# Reading a nanobody's interface with a DUF7674 protein

An arginine projects from a helix of the target, a DUF7674 domain-containing protein from Bacteroidota. Two aspartates of the starting nanobody meet its positive charge, while two phenylalanines lie against it.

Target sequence: MKNKIYDIPKAARYLAFRIPTIKTEILKLSAMRNFAAILQSIINYQHEILSGHKVEQLKVSIQAIGRIYVKGNTHIRYLIRNLYLRAQAFYADRCTNTEWILIQSYVPQKIKLISINLNK

Starting nanobody: EVQLVESGGGLVQPGGSLRLSCTASGMLSNIFLMGWYRQAPGNQRELAATIFTDDDTYYADSVKGRFTISRDKNTVYLQMNSLKPEDTAVYYCHLFRFDSSGRLVSYWGQGTQVTVSS

A model of the two together, with the target as the first chain:
Amino acid sequence: MKNKIYDIPKAARYLAFRIPTIKTEILKLSAMRNFAAILQSIINYQHEILSGHKVEQLKVSIQAIGRIYVKGNTHIRYLIRNLYLRAQAFYADRCTNTEWILIQSYVPQKIKLISINLNK
Amino acid sequence: EVQLVESGGGLVQPGGSLRLSCTASGMLSNIFLMGWYRQAPGNQRELAATIFTDDDTYYADSVKGRFTISRDKNTVYLQMNSLKPEDTAVYYCHLFRFDSSGRLVSYWGQGTQVTVSS
């Protein structure tokens, strides 16, 4: 039967645990049921780390998003696929090839298949 | 920056229809998505519908099948059919764009009141 599916409060608690730097903001936005704004906060957190070229610091937050994609309800999965992954692609041109390879190694295989398309 | 001007709210009877519009002006480069949120009295603001630049759309379960989001250039519309009293809320236009530093930034309209009552 269907296992535990994460709704916004459950997903936010997990994300806040894994990304303590922005925990307060994540939990505030969860109380407002605004998952798009939660993703916005995480995207901007990751952009700041990438701008400082501290790519290894992205691992935990990328893996946390991947977990929520696997466990999340339809709303959460849609926003991760269409907001988060599209926004992450925007940053591909802002990192070196070595950095990009490392970032991709943090992405769970299921999500990587969705975000990796043959470039035509 | 970006200005969002909403129109189309009002009072309707249950079962009625309204069409909201929102026109964006100002710095419109790197728009990521536009959408509508709503906030009923005593409740939190919630996402109702989203449209991406490739015209892909998303709807909250509570409005799916009754509301249609669409876009024409810098204007986004929300066609609301089969309105129910529980659709009563302030509806806010929302826009995400990437600024020149690469940060994702939200912009909000002033809100337009929709009231569904007999």
């Amino acid at each position: 039967m269907k296992n535990k599916i994460y709704d916004i409060p459950k997903a936010a608690r997990y994300l806040a645990f894994r990304i303590p730097t922005i925990k307060t903001e994540i939990l505030k936005l969860s109380a407002m049921r605004n998952f798009a704004a939660i993703l916005q906060s995480i995207i901007n957190y990751q952009h700041e780390i990438l701008s400082g070229h501290k790519v290894e610091q992205l691992k935990v937050s990328i893996q946390a998003i991947g977990r929520i994609y696997v466990k999340g309800n339809t709303h959460i999965r849609y926003l991760i696929r269409n907001l988060y992954l599209r926004a992450q692609a925007f940053y591909a041109d802002r990192c070196t090839n070595t950095e990009w390879i490392l970032i991709q190694s943090y992405v769970p295989q299921k999500i990587k298949l969705i975000s990796i398309n043959l470039n035509k | 920056e970006v200005q969002l001007v909403e129109s189309g709210g009002g009072l309707v009877q249950p079962g009625g229809s309204l069409r909201l519009s929102c026109t964006a002006s100002g710095m419109l480069s790197n728009i990521f998505l536009m959408g509508w949120y709503r906030q009923a009295p005593g409740n939190q603001r919630e996402l109702a519908a989203t449209i991406f630049t490739d015209d892909d759309t998303y709807y909250a379960d509570s409005v799916k099948g009754r509301f249609t989001i669409s876009r024409d250039k810098n204007t986004v519309y929300l066609q609301m059919n089969s309105l129910k009293p529980e659709d009563t809320a302030v509806y806010y236009c929302h826009l995400f764009r990437f600024d020149s530093s690469g940060r994702l930034v939200s912009y909000w309209g002033q809100g337009t009141q929709v009231t569904v009552s007999s």

All structures and binding effects here are computed predictions, not experimental measurements. Each variant is built from the parent, meaning the best design so far, and every replacement is in the binder. Numbering is sequential along each chain, without an antibody scheme.

## Thr50 to Ala

Thr50, in the binder's CDR2 loop, has no steady contact with the target. With alanine there, the binder ends up with about the same predicted affinity. Ala50 makes no steady contact either, which probably explains the indifference. The parent stays.

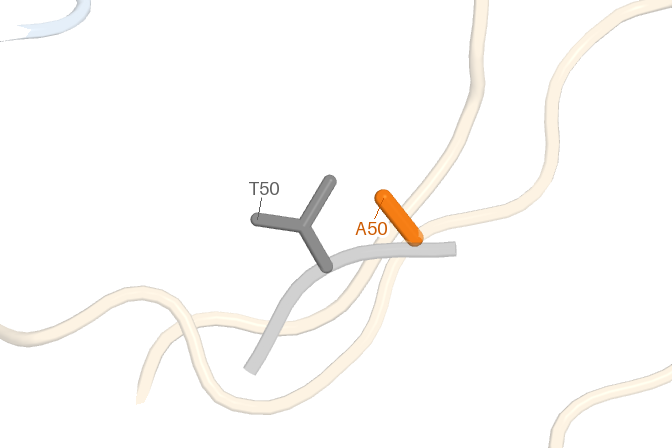
Thr50 to Ala, with the old side chain gray and the new one orange; target residues, otherwise blue, are too distant to appear. In every panel, a dashed line is a polar contact in that particular model; a bond that most other predictions lack is treated as absent in the text.

## Phe98 to Lys

Phe98 in CDR3 rests against the target's Ala87 and Phe90. Should it become lysine, recognition is predicted to deteriorate sharply. No reliable binding pose emerges, plausibly because a flexible, charged side chain is a poor cover for this nonpolar patch.

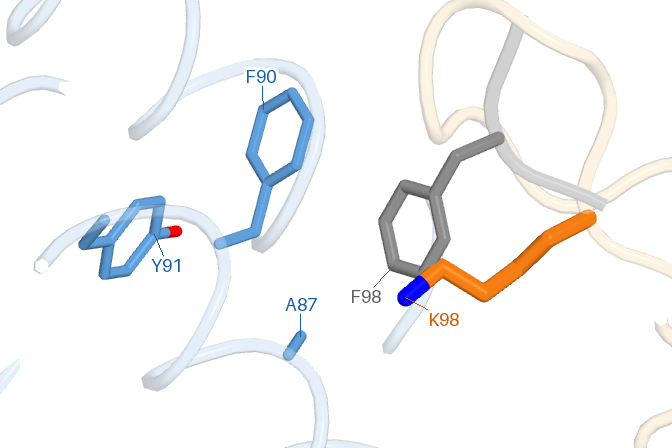
Phe98 to Lys, beside target Ala87, Phe90 and Tyr91.

## Thr50 to Ala and Asp56 to Asn

The replacement of the noncontacting Thr50 returns alongside one at Asp56, which forms a salt bridge from CDR2 to target Arg86. I read the prediction as a non-event for binding. Asn56 only grazes target Tyr78, Asn82 and Arg86, suggesting that this salt bridge is dispensable. The parent is unchanged.

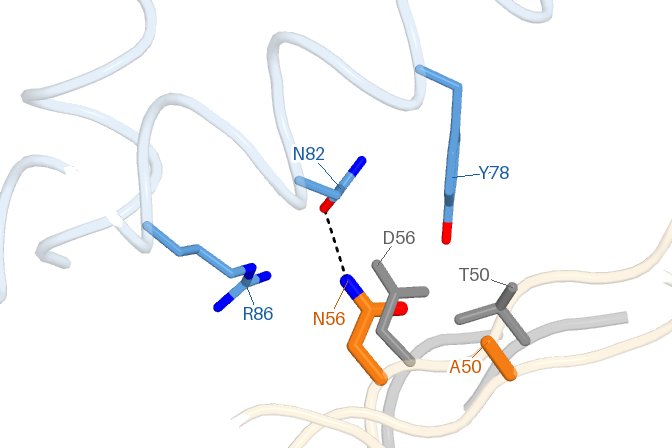
Asp56 to Asn and Thr50 to Ala, with target Tyr78, Asn82 and Arg86.

## Phe32 to Gln and Arg103 to Leu

Phe32 in CDR1 lies against target Leu83, Arg86 and Ala87, while Arg103 in CDR3 leans on target Asn44. This pair seems to hurt modelled binding badly, leaving no dependable pose. Glutamine brings polarity to a largely nonpolar contact and leucine removes a charge, so either could be responsible.

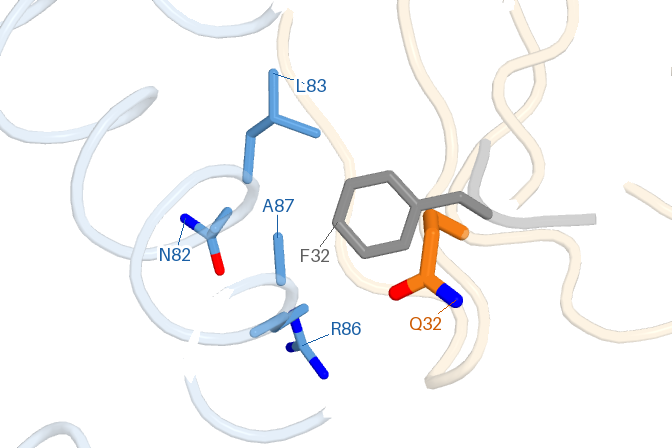
Phe32 to Gln, near target Asn82, Leu83, Arg86 and Ala87.

## Phe98 to Gly

This replacement removes the side chain that covers target Ala87 and Phe90. Predicted affinity falls steeply, and the binder cannot be placed with confidence. Since glycine adds no charge, lost nonpolar packing is the simplest explanation shared with lysine, although glycine may also loosen the loop.

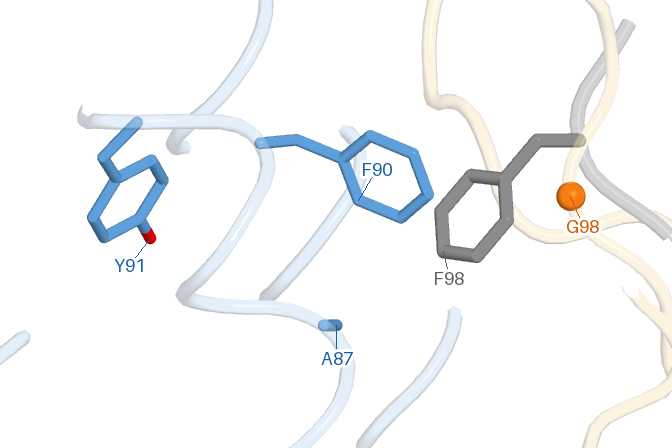
Phe98 to Gly, beside target Ala87, Phe90 and Tyr91.

## Arg103 to Tyr and Leu104 to Pro

Arg103 touches target Asn44. Its CDR3 neighbour Leu104 packs against target Gln40 and makes backbone hydrogen bonds to both Gln40 and Asn44. With these replacements, the binder ends up binding far worse in the prediction, with no trustworthy pose. Proline lacks a backbone NH and restricts loop shape, making it a reasonable suspect, but its effect is not separated from tyrosine's.

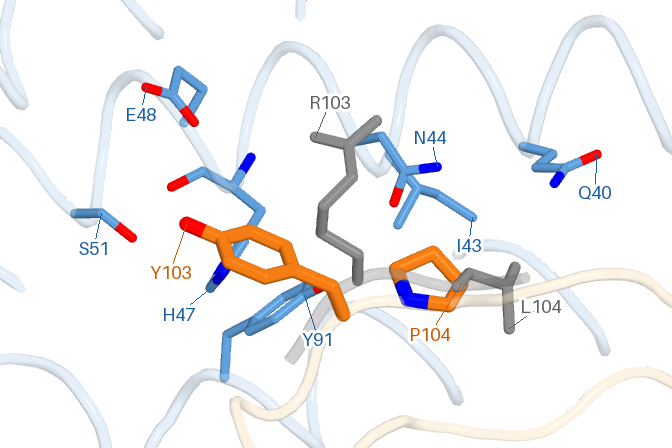
Leu104 to Pro and Arg103 to Tyr, laid onto the parent's pose near target Gln40, Ile43, Asn44 and Glu48.

## Thr57 to Leu and Phe96 to Tyr

Thr57 in CDR2 makes a backbone hydrogen bond to target Tyr78, and Phe96 in CDR3 sits against target Gln40 and Leu83. Should both be replaced, recognition is expected to deteriorate.

Tyr96 keeps the packing and adds a hydrogen bond to Gln40, and binder Gly102 gains a backbone bond to target His47. However, Leu57 has no steady contact, and the binder's Gln44, Tyr58 and Leu104 lose, respectively, packing with target Met32, a bond to His75 and packing with Gln40. The new hydrogen bonds apparently cannot repay losses spread across the interface.

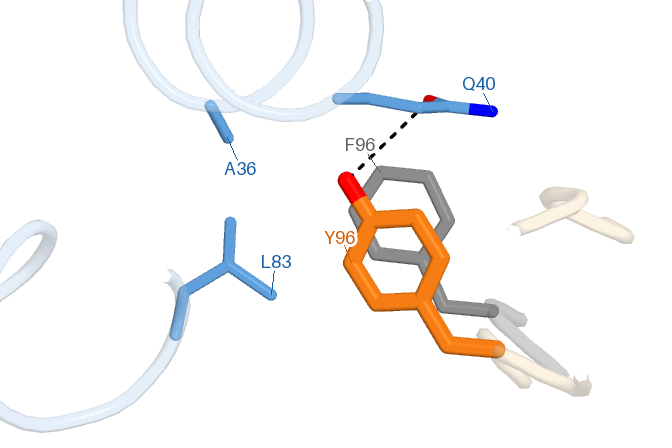
Phe96 to Tyr, with target Ala36, Gln40 and Leu83.

## Tyr58 to Ile and Phe98 to Val

Tyr58 in CDR2 hydrogen-bonds to target His75 and rests on Tyr78, while Phe98 covers target Ala87 and Phe90. As I see it, the pair is a large predicted loss, and no convincing pose remains. Both new side chains are hydrophobic but may lack the reach of the rings, and isoleucine cannot supply tyrosine's hydroxyl.

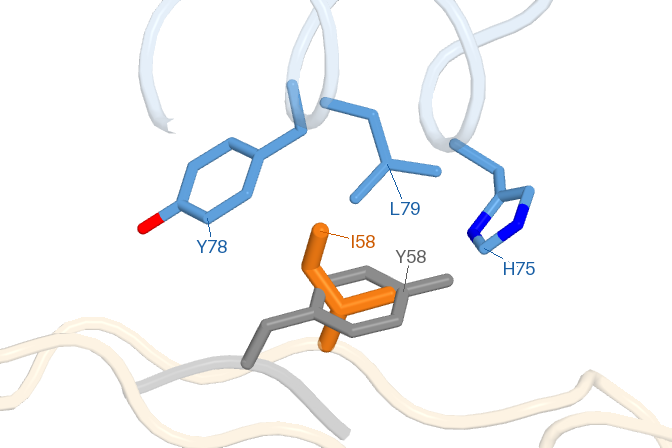
Tyr58 to Ile, near target His75, Tyr78 and Leu79.

## Phe96 to Thr and Leu104 to Ile

Both original residues touch target Gln40, with Phe96 also reaching Leu83 and Leu104 bonding to Asn44. The combination seems very damaging to computed binding, and the pose becomes uncertain. Losing the ring may leave a gap, or side chains branched next to the backbone may distort CDR3.

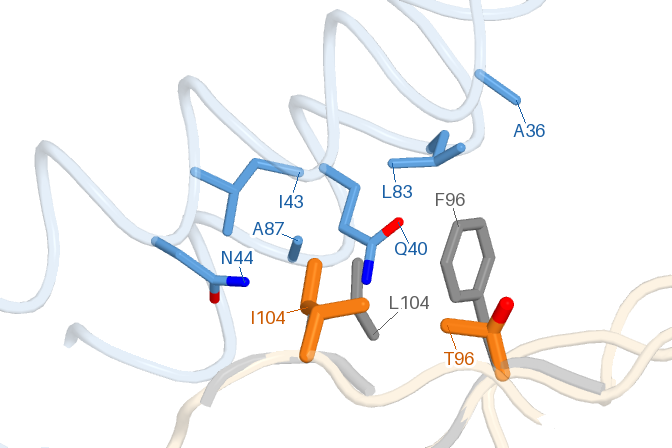
Leu104 to Ile and Phe96 to Thr, laid onto the parent's pose near target Ala36, Gln40, Asn44 and Leu83.

## Phe32 to Ile and Gly102 to Asn

Phe32 contacts target Leu83, Arg86 and Ala87, and Gly102 in CDR3 makes a backbone hydrogen bond to target Tyr91. With these replacements, predicted affinity rises, and the variant becomes the parent.

Ile32 still packs against Leu83 and Arg86. Asn102 keeps the backbone bond and adds packing against target Phe90, while binder Asp56 loses its salt bridge. Extra coverage of Phe90 or a better fit at position 32 could explain the gain, but neither replacement is tested alone.

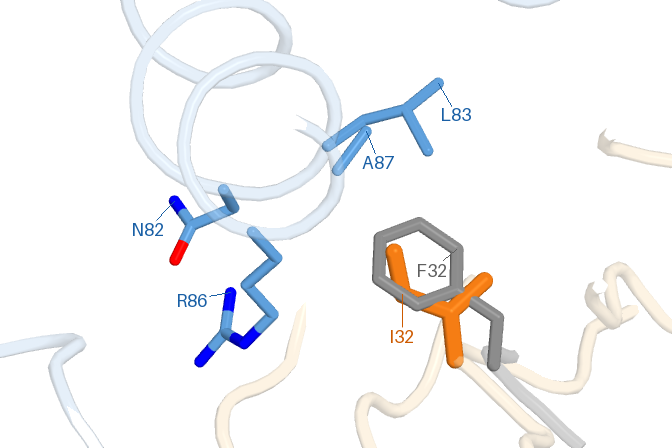
Phe32 to Ile, near target Asn82, Leu83, Arg86 and Ala87.

## Phe96 to His

In the new parent, Phe96 nestles among target Ala36, Gln40 and Leu83. With histidine, the binder ends up with far weaker predicted binding and no reliable pose. A ring alone seems insufficient: histidine's is smaller and more polar, probably a poor match for the alanine and leucine.

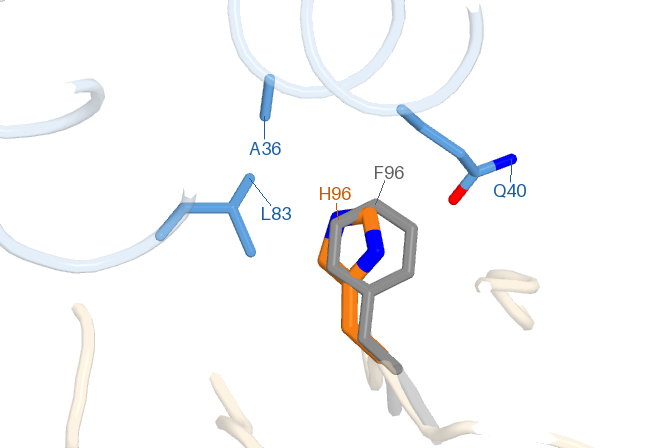
Phe96 to His, with target Ala36, Gln40 and Leu83.

## Asp56 to Glu and Phe98 to Met

Asp56 now only brushes target Tyr78 and Asn82, while Phe98 contacts target Ala87, Phe90 and Tyr91. Should both change, recognition is predicted to continue much as before, so the parent stays.

Glu56 packs against Tyr78 and Met98 still covers Ala87 and Phe90, although binder Ile32 loses its packing with target Leu83, and Asn102 its bond to Tyr91. Long, nonpolar methionine may stand in for much of the ring, though Glu56 could be offsetting a cost.

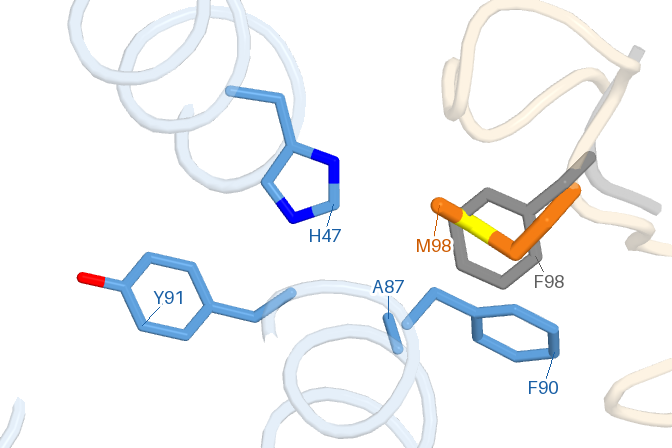
Phe98 to Met, beside target His47, Ala87, Phe90 and Tyr91.

## Leu33 to Val and Leu104 to Met

Leu33 in CDR1 just reaches target Leu83. Leu104 packs against target Gln40 and Ile43, with backbone bonds to Gln40 and Asn44. To my eye, the pair is neutral for predicted binding, and it is not kept. Val33 remains marginal. Met104 preserves leucine's contacts and adds Leu83, which binder Ile32 gives up, so gain and loss may cancel.

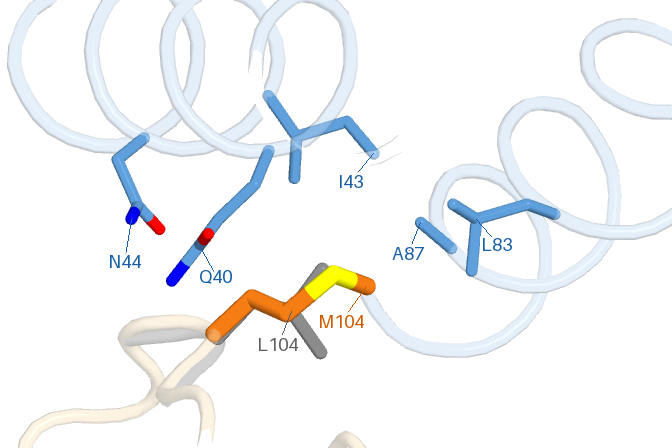
Leu104 to Met, among target Gln40, Ile43, Asn44 and Leu83.

## Thr50 to Ala and Ser101 to Thr

Thr50 still lacks a steady partner, while Ser101 in CDR3 makes a backbone hydrogen bond to target His47. This pair seems to help modelled binding, and both replacements pass into the parent.

Thr101 keeps the same bond and Ala50 gains nothing, so the contacts do not explain the improvement. Ala50's earlier neutrality hints at a role for Thr101, but that comparison involves a different parent.

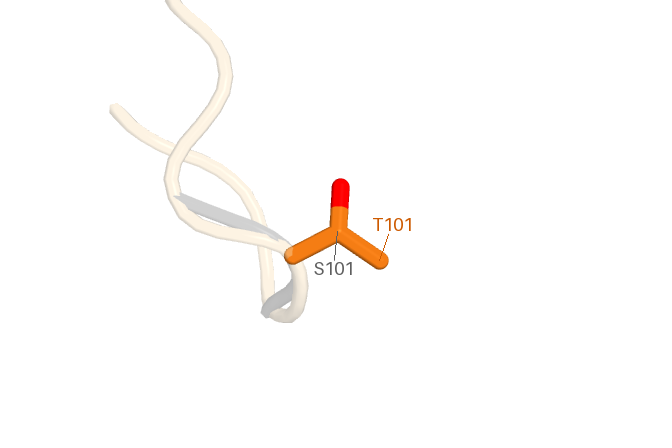
Ser101 to Thr, with no target residue near enough to be drawn.

## Phe52 to Leu and Phe98 to Gln

Phe52 in CDR2 lies against target Asn82, Leu83 and Arg86, and Phe98 against target Ala87, Phe90 and Tyr91. When both are replaced, computed affinity drops sharply and no credible pose is found. Polar glutamine probably suits the patch at Phe90 poorly, though losing the ring at position 52 may contribute too.

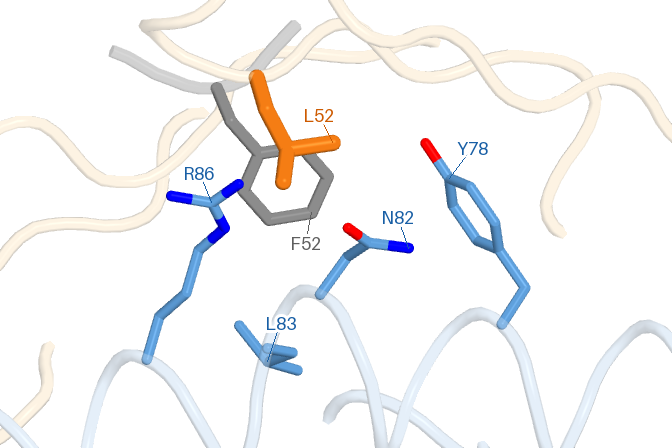
Phe52 to Leu, near target Tyr78, Asn82, Leu83 and Arg86.

## Phe96 to Leu

Here the ring touching target Ala36, Gln40 and Leu83 gives way to a nonaromatic hydrocarbon. The binder ends up far worse in predicted binding. Leu96 retains only the Leu83 contact. Taken with histidine, this suggests that the position needs both nonpolar character and enough breadth to span two target helices.

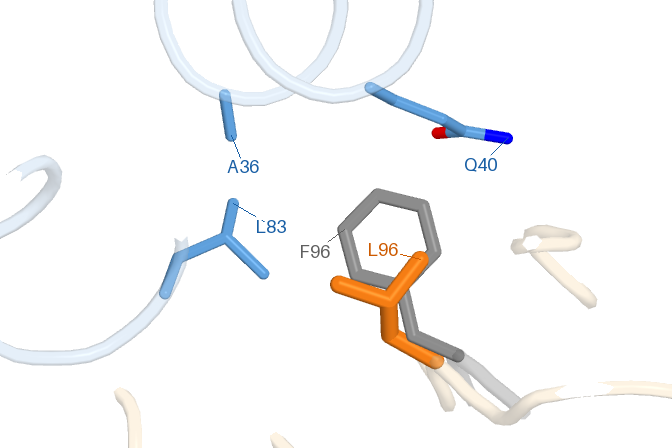
Phe96 to Leu, with target Ala36, Gln40 and Leu83.

## Asp99 to Ser and Val105 to Glu

Within CDR3, Asp99 has no steady target contact and Val105 only skims target Gln40. Should both be replaced, predicted recognition will deteriorate greatly.

The new residues are just as peripheral, but contacts shift elsewhere. Binder Phe98 gains target Ile43 and His47, and Asn102 bonds to target Arg94, while Thr101 loses its bond to His47 and Ile32 its packing with Leu83. One or both original residues may help shape the loop, so having few contacts does not make a position safe to change.

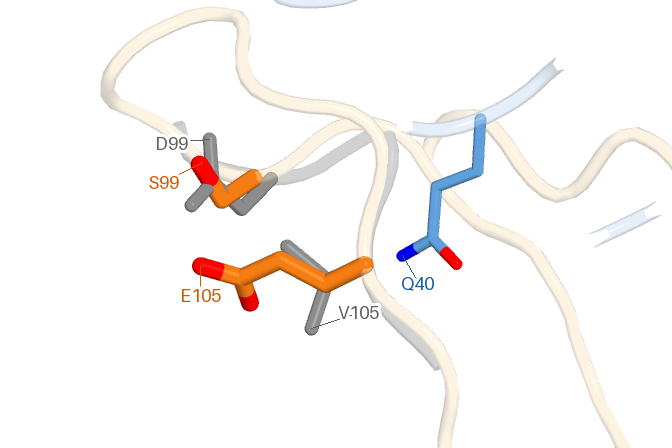
Val105 to Glu and Asp99 to Ser, with target Gln40.

## Asp56 to Asn

In this parent, Asp56 makes only glancing contact with target Tyr78, Asn82 and Arg86. I read its replacement as a predicted gain, and the variant becomes the parent.

Asn56 hydrogen-bonds to Tyr78, the likely source of the benefit. In the starting design, the same replacement, paired with Ala50, costs a salt bridge and forms no such bond. Here that bridge is already gone, which illustrates how a replacement's value can depend on its surroundings.

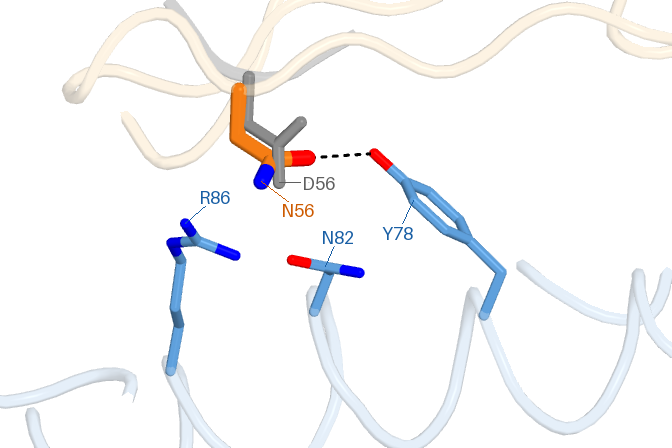
Asp56 to Asn, near target Tyr78, Asn82 and Arg86.

## Tyr58 to Asn

Tyr58 hydrogen-bonds to target His75 and engages Tyr78 through both packing and a backbone bond. Asparagine seems to hurt computed binding and is not kept. Asn58 still touches Tyr78, but both bonds disappear, and binder Phe96 loses target Ala36. The shorter side chain probably cannot reach His75.

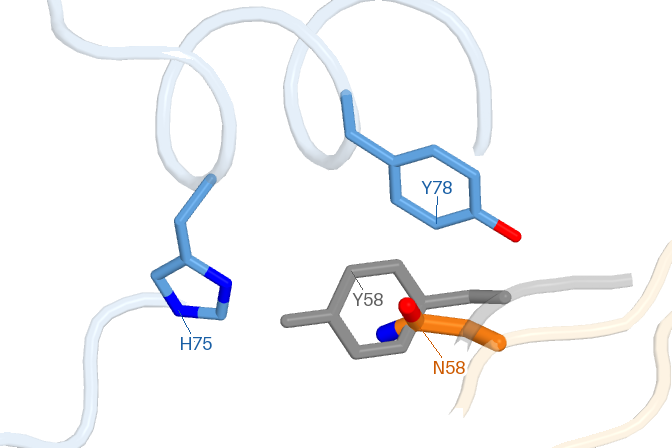
Tyr58 to Asn, beside target His75 and Tyr78.

## What this target wants from a binder

The best design overall carries Phe32 to Ile, Thr50 to Ala, Asp56 to Asn, Ser101 to Thr and Gly102 to Asn. It is predicted to bind far better than the starting nanobody, through a confidently modelled interface.

Final nanobody: EVQLVESGGGLVQPGGSLRLSCTASGMLSNIILMGWYRQAPGNQRELAAAIFTDDNTYYADSVKGRFTISRDKNTVYLQMNSLKPEDTAVYYCHLFRFDSTNRLVSYWGQGTQVTVSS

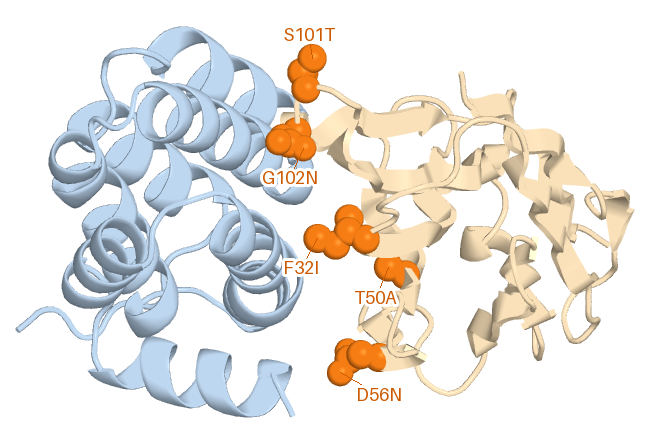
The final complex, with the target pale blue, the binder pale orange and side chains that differ from the start as orange spheres.

The predictions favor two large nonpolar anchors in CDR3. Position 96 prefers phenylalanine, spanning target Ala36, Gln40 and Leu83. Position 98 needs to cover target Ala87 and Phe90, with phenylalanine retained and methionine tolerated in one pairing. Around them, binder Thr101, Asn102 and Leu104 make backbone bonds to target His47, Tyr91, Gln40 and Asn44, so loop shape probably matters alongside side-chain chemistry. Leucine or methionine fits at 104.

In the other loops, the favored arrangement puts nonpolar Ile32 and Phe52 against target Leu83 and Arg86, with binder Asp54 supplying a single salt bridge to that arginine. Neutral Asn56 bonds to target Tyr78, and the binder's Tyr58 links Tyr78 with His75.

The predictions argue against smaller side chains at 96, lysine or glycine at 98, and shortening Tyr58. On the less direct evidence of paired replacements, they also discourage glutamine at 32, valine or glutamine at 98, proline at 104, and changing Asp99 and Val105 together.